User: The target is ribosome-binding factor A from Carboxydothermus hydrogenoformans.

Target sequence: MRVLASHKHERTAQAIKEAVAAIISREVKDPRLGFVSVTKVDLARDLSQAKIYISVYGSEEDKKNSFIALNSAKGFIKGELASRVRLRIMPELYFVEDPSIEYGARIMEILEGLKKEAGENESES

Starting nanobody, numbered sequentially along the chain: QVQLVESGGGVVQTGDSLMLSCTVSGHTSGIRVVGWFRQTPRKQREFVAAINSYSPSTIYGNSVKGRFTVSRDNAKNMVYLRMNSLKPEDTAVYFCAVSLDLSGGLFLPEEYDYWGQGTQVTVSS

Backbone model:
């Protein structure tokens, strides 16, 4: 059985995910930001924190630089988020590397659609 | 509005190299990604490569990885596709395209906002 407060919480987390993804993809213009995706958002129950899970395509250097760019843009991202999602309080944002296989599965799905070729390096880090 | 003009296509032999150019003009400040696609008459457009407009990050389709290199010259508003070790299977019309959005679906033509008219590459046996 789903509790109504839990259902609202899930919708809020999804709204944050969609807004943050749009802000990163269109508005964060930093030469250190590579090809990134927001894969999920874990929102604290009291709305005090949001963990924004990021997957990065490319090398470990691309990953390192992308997180530097995102952390540098945190204040900007929070400001834009406030204008796009109605929140009682603005959660503190934490950008974290995605441990989920969903990003790897997503990449495999895209690459399978472009024709199957041996030698694709499937990063699981 | 953004305008794209491809150049550098032609007829070459198997094993040859060729460099395509994409001249990008108009309102270029919102461009996040420049991509290359190719198409044969009976097939959907196939992703070839993409380059981030603000960072050195690149993505390659499996069939061209290791043989093709995408690069850019921001001072000239040019993006290049250097094609080495060409095969008859690389014969296609090559298009450059731009996206205003840095998304994880950039292998897909529908994620791109503006398109050039294409340049023909023909690789003889």
């Amino acid at each position: 059985m789903r509790v109504l407060a839990s259902h609202k919480h899930e919708r809020t987390a999804q709204a944050i995910k969609e807004a943050v993804a749009a802000i990163i993809s269109r508005e964060v213009k930093d030469p250190r930001l590579g090809f990134v995706s927001v894969t999920k958002v874990d929102l604290a129950r009291d709305l005090s924190q949001a963990k924004i899970y990021i997957s990065v395509y490319g090398s470990e250097e691309d990953k390192k630089n992308s997180f530097i760019a995102l952390n540098s843009a945190k204040g900007f991202i929070k400001g834009e988020l406030a204008s796009r999602v109605r929140l009682r309080i603005m959660p503190e944002l934490y950008f974290v590397e995605d441990p989920s296989i969903e990003y790897g599965a997503r990449i495999m799905e895209i690459l399978e659609g472009l024709k199957k070729e041996a030698g694709e390096n499937e990063s699981e880090s | 509005q953004v305008q794209l003009v491809e150049s550098g296509g032609g007829v070459v032999q198997t094993g040859d190299s060729l460099m395509l150019s994409c001249t990008v003009s108009g309102h270029t400040s919102g461009i996040r990604v420049v991509g290359w696609f190719r198409q044969t008459p009976r097939k959907q457009r196939e992703f070839v490569a993409a380059i981030n407009s603000y960072s050195p990050s690149t993505i390659y389709g499996n069939s061209v990885k290791g043989r093709f290199t995408v690069s850019r010259d921001n001072a000239k508003n040019m993006v290049y596709l250097r094609m080495n070790s060409l095969k008859p299977e690389d014969t296609a019309v090559y298009f450059c395209a731009v996206s205003l959005d840095l998304s994880g679906g950039l292998f897909l033509p529908e994620e791109y906002d503006y398109w050039g008219q294409g340049t023909q590459v023909t690789v003889s046996s």

The structures here are computed, and every verdict on binding is a prediction drawn from a modelled interface, not a measurement.

Would S29L and L100V together be expected to raise or lower binding relative to the starting design?

Reply: Neither, most likely, so the start remains the incumbent. Binder position 29, in CDR1, only grazes target K29, and position 100, in CDR3, only grazes target S25 and R26. That holds both before and after the edits.

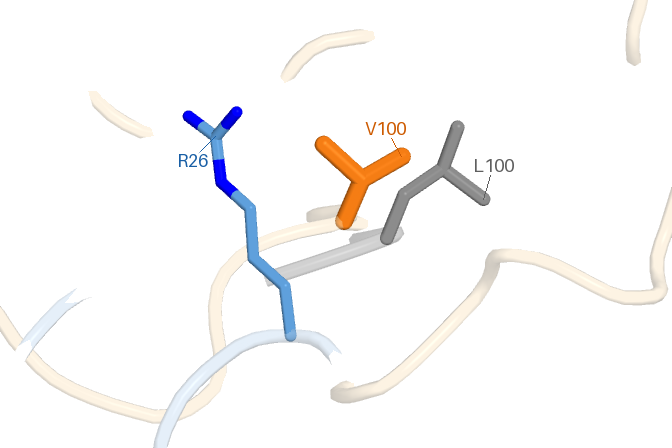
Close-up of L100V with target R26, showing the old side chain in gray, the new one in orange and the target in blue. Throughout, dashed lines are the polar contacts of just the one model drawn; some don't hold up in repeat predictions, and the text doesn't count them.

User: Does L100E strengthen binding?

Reply: No, predicted binding stays about the same. The glutamate forms a salt bridge with target R26, which leucine hardly reaches. Binder D101 already pairs with that arginine, so a second acid may have little to add.

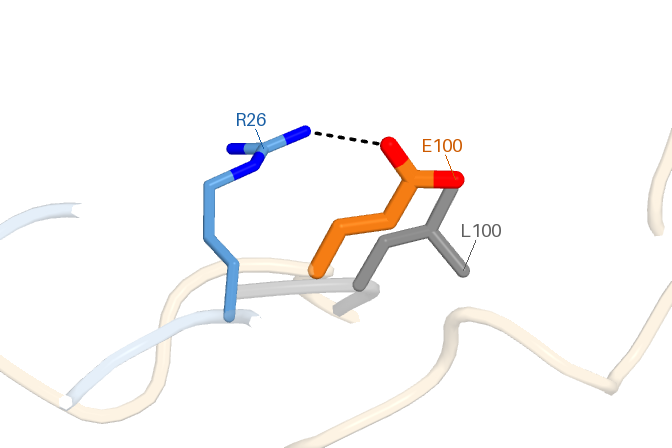
Close-up of L100E with target R26.

User: Is L102K beneficial, detrimental or neutral?

Reply: Strongly detrimental, by prediction. In CDR3, L102 makes a backbone-to-backbone hydrogen bond with target S25 and rests against target S25, L33 and F35. Lysine keeps only a faint contact with S25. Binder N52 also loses its hydrogen bond to the backbone of target L33, though binder S57 gains contact with target G34. A long, charged side chain probably fits poorly on this largely nonpolar patch.

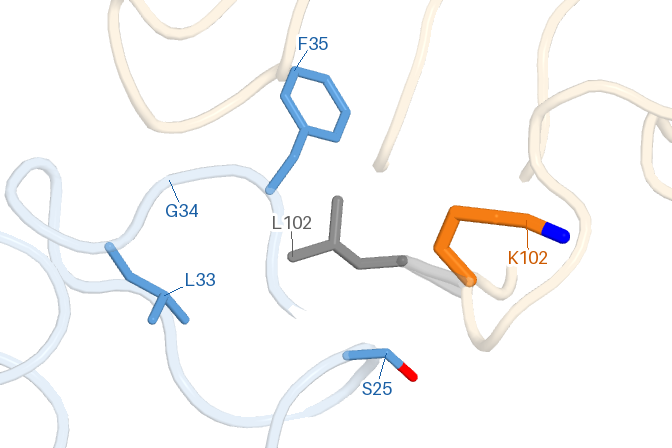
Close-up of L102K with target S25, L33, G34 and F35.

User: Does L102S leave the target bound more firmly than the incumbent does?

Reply: No, about as firmly in the model. Serine gives up the leucine's packing but keeps the backbone bond to target S25 and adds another hydrogen bond to that residue's backbone. Binder R32 trades a backbone bond at target R26 for one at I24. Set beside lysine, this suggests that holding on to S25 matters more than having a hydrophobic side chain here.

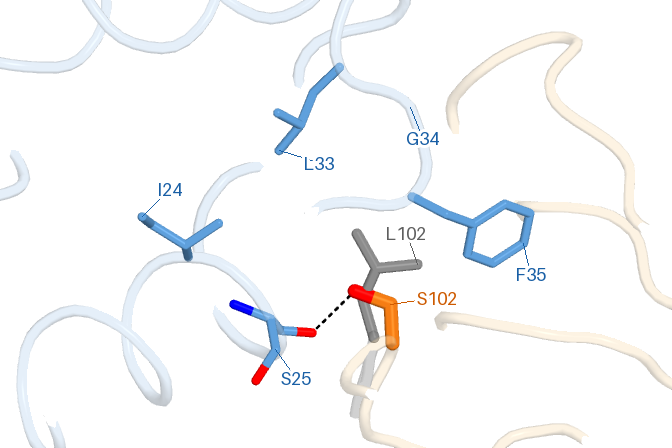
Close-up of L102S with target I24, S25, L33, G34 and F35.

User: Is R32E a gain or a loss for binding?

Reply: A large predicted loss. Binder R32, in CDR1, hydrogen-bonds to the backbone of target S25, R26 and V28, where a helix ends and a loop begins. With glutamate, the model cannot place the binder reliably. Arginine can donate to several backbone carbonyls at once, and an acid cannot, which is a likely cause.

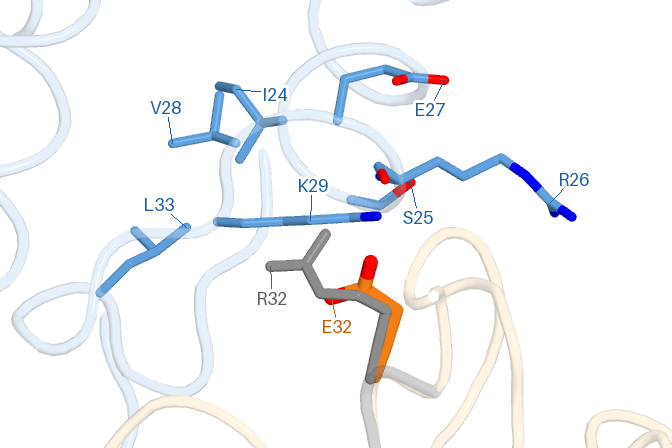
Close-up of R32E laid onto the earlier design's pose, with target residues including S25, R26 and V28.

User: Would S55P be expected to raise or lower binding?

Reply: Lower it sharply, most likely. Binder S55, in CDR2, sits against target P31 and hydrogen-bonds to the backbone of target L33. The proline variant has no dependable pose to inspect. Proline lacks both a hydroxyl and a backbone NH, and it restricts loop shape, any of which could matter.

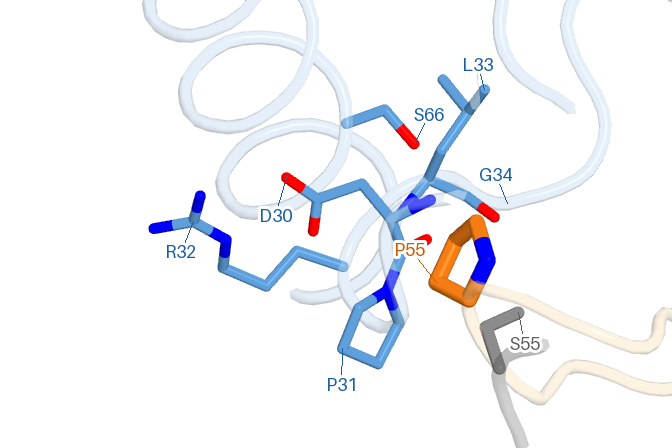
Close-up of S55P laid onto the earlier design's pose, with target residues including P31, L33 and G34.

User: Does D101N strengthen binding?

Reply: No, it is predicted to stay much the same. Asparagine keeps the aspartate's hydrogen bond to target S25 but loses the packing and salt bridge with target R26. The backbone of binder L102 gains a hydrogen bond to S25, which may compensate. The charge pair appears dispensable in this design.

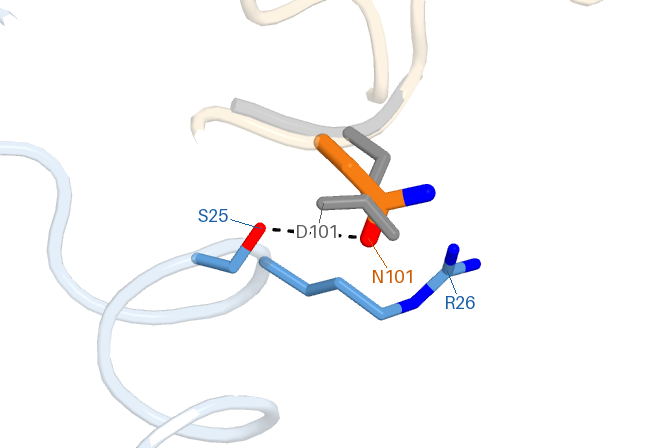
Close-up of D101N with target S25 and R26.

User: Which label fits G104T: beneficial, detrimental or neutral?

Reply: Beneficial, by prediction, and this variant becomes the incumbent. The CDR3 glycine only skims target S37. Threonine nestles against V36, S37 and V56 in the target's strands and hydrogen-bonds to S37 through both backbone and side chain. Its methyl and hydroxyl seem well matched to a mixed nonpolar and polar surface that glycine leaves unused.

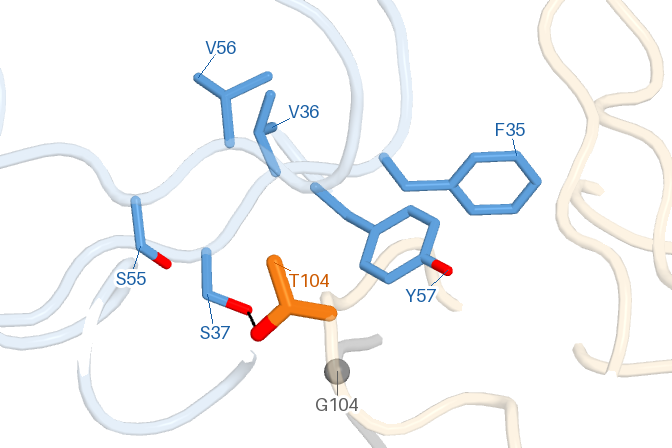
Close-up of G104T with target residues including V36, S37 and V56.

User: Does R32F hold the target more firmly than the new incumbent does?

Reply: No, far less firmly, according to the prediction, and no trustworthy pose emerges. Phenylalanine's side chain cannot replace the arginine's hydrogen bonds to the backbone of target S25, R26 and V28. Since a neutral ring fares as poorly as an acid, the missing donors are a likelier explanation than negative charge alone.

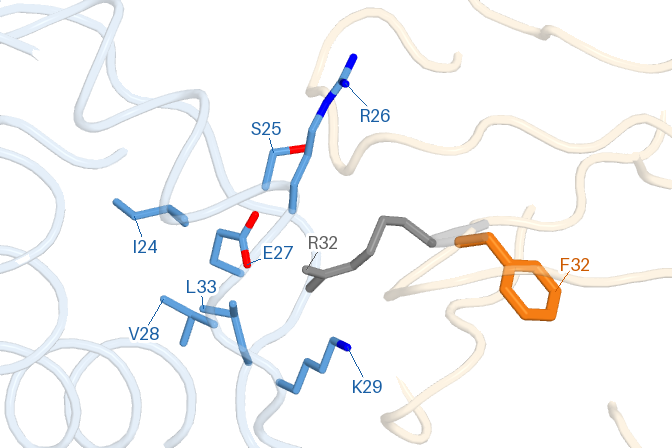
Close-up of R32F with target residues including S25, R26 and V28.

User: Is R32W a gain or a loss?

Reply: Seemingly a heavy loss in modelled binding. Tryptophan does lie against target R26, V28 and K29, but the arginine's backbone hydrogen bonds are gone. Covering this spot with a large ring appears to be no substitute for them.

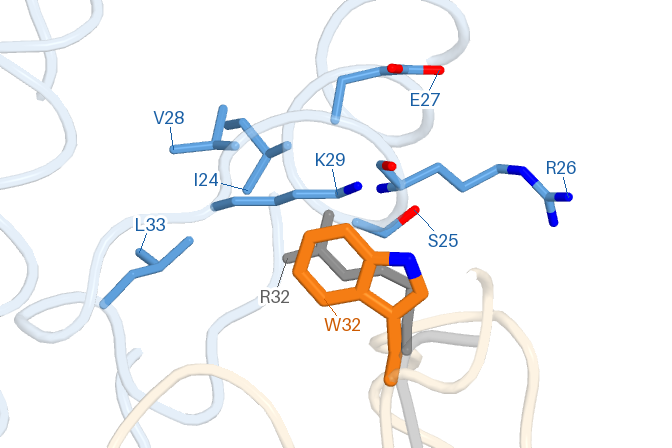
Close-up of R32W with target residues including S25, R26, V28 and K29.

User: Would D101E be expected to raise or lower binding?

Reply: Raise it, most likely, so it joins G104T in the incumbent. Glutamate keeps the packing and salt bridge with target R26 and now also leans on target S25. Elsewhere, binder T104 picks up target Y57, while binder L102 slips off target F35. With the charge unchanged, the extra methylene may simply give a more comfortable reach.

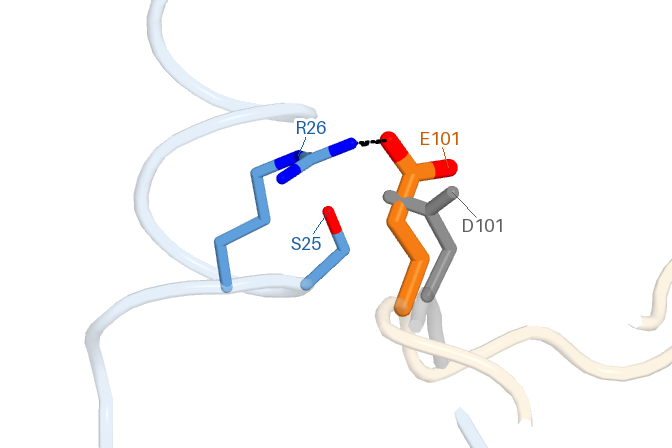
Close-up of D101E with target S25 and R26.

User: Do I59M and F107M together strengthen binding?

Reply: Yes, predicted binding is stronger, and both edits are carried forward. In CDR2, M59 lies against target F35 and Y57, as isoleucine does. In CDR3, F107 has no consistent contact in the incumbent, whereas M107 reaches target Y57. Binder T104 loses its contact with Y57, and binder R32 stops packing against target R26. Flexible methionines may mould well to these aromatic rings, but neither edit is tried alone, so the credit belongs to the pair.

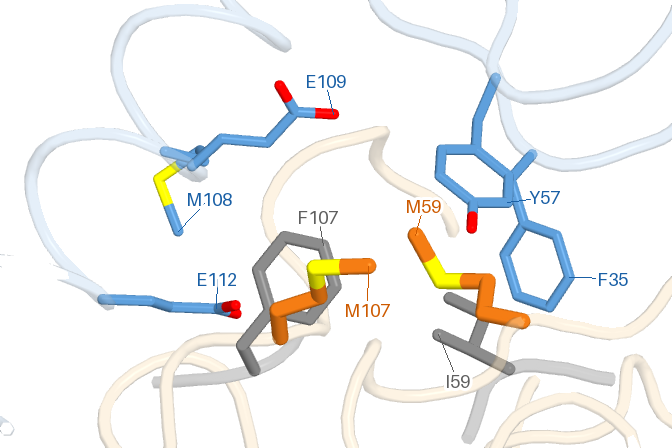
Close-up of F107M and I59M with target residues including F35 and Y57.

User: Is L108V beneficial, detrimental or neutral?

Reply: Neutral in the model, so the incumbent stands. Binder L108, in CDR3, just brushes target M108, and the shorter valine makes no lasting contact. The pose shifts, with binder L102 regaining target F35 and binder T104 losing target S55. These changes may offset each other.

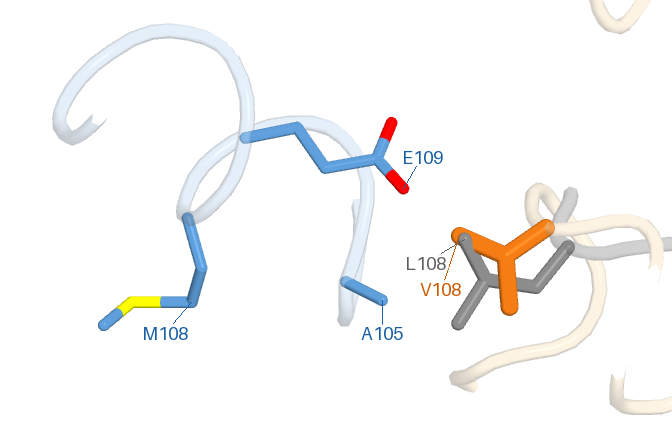
Close-up of L108V with target A105, M108 and E109.

User: Do V33Y and P56K together leave the target bound more firmly?

Reply: No, much less firmly, by prediction. In CDR1, tyrosine contacts target F35 as valine does, while in CDR2, lysine loses the proline's light touch on target P31. The binder shifts position. Its L102 loses the backbone bond with target S25, its R32 loses the bond to the backbone of target R26, and its E101 no longer packs against R26. New contacts with target S25 and G34 apparently do not make up for this. The added bulk or the lost proline could be responsible, and this trial cannot separate them.

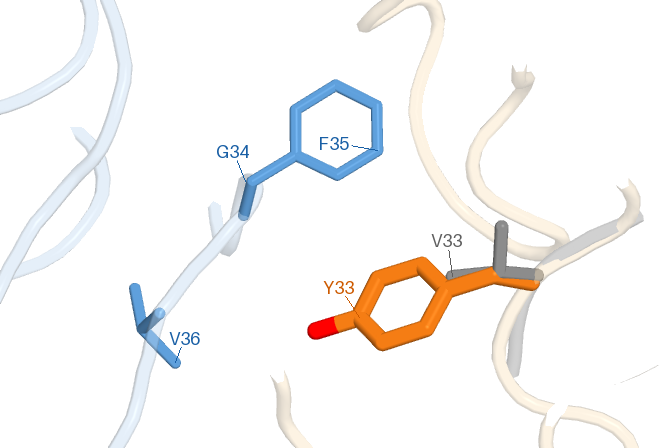
Close-up of V33Y, with the old binder laid onto the new pose, beside target G34, F35 and V36.

User: Is Y54F a gain or a loss?

Reply: Seemingly a wash for predicted binding, so it is not kept. Either ring at this CDR2 position rests against target K29, suggesting that the hydroxyl contributes little. Binder R32 regains packing with target R26, while binder T104 loses target S55.

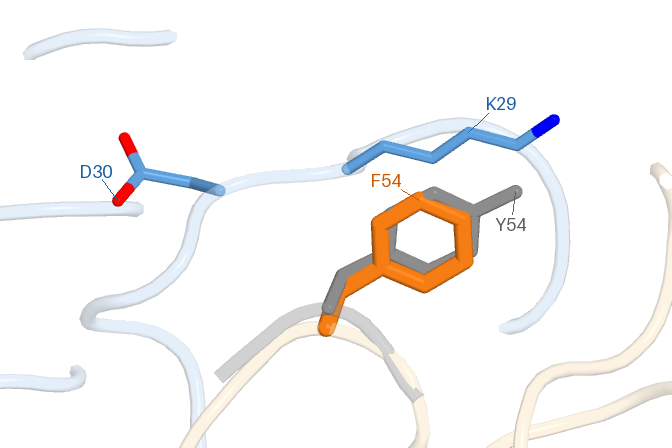
Close-up of Y54F with target K29 and D30.

User: Which design is best overall, and what does this target want from a binder?

Reply: The best carries I59M, D101E, G104T and F107M. It is predicted to bind far better than the start, with a confidently modelled interface.

Final sequence: QVQLVESGGGVVQTGDSLMLSCTVSGHTSGIRVVGWFRQTPRKQREFVAAINSYSPSTMYGNSVKGRFTVSRDNAKNMVYLRMNSLKPEDTAVYFCAVSLELSTGLMLPEEYDYWGQGTQVTVSS

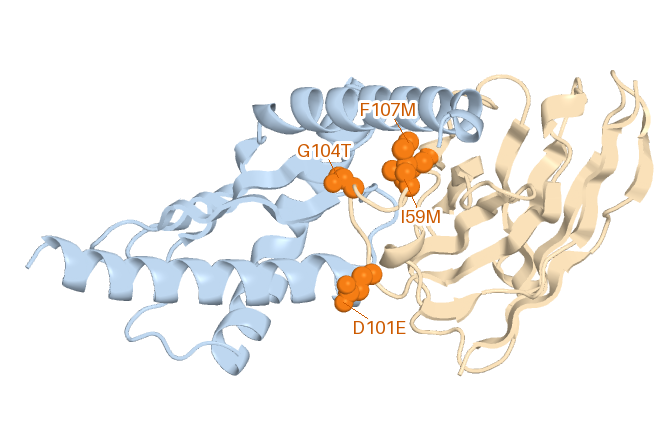
The whole final complex, with the target in pale blue, the binder in pale orange and the side chains that differ from the start as orange spheres.

The predictions favor a binder that grips the target's exposed backbone from S25 to L33. That means arginine at binder position 32, serine at 55 with N52 alongside, and a residue at 102 that preserves the backbone bond with target S25, as leucine and serine both do. At binder position 101, glutamate is preferred to aspartate for reaching target S25 and R26.

On the target's strands, they favor threonine at binder position 104, which both packs and hydrogen-bonds around target S37. Target F35 and Y57 are covered mainly by nonpolar side chains: binder V33 and L106, and the methionine pair at 59 and 107.

The edits tried at binder positions 29, 54, 100 and 108 make little predicted difference, even when one adds a salt bridge. The predictions argue against an acid or an aromatic ring at binder position 32, proline at 55, lysine at 102, and the combination of V33Y with P56K.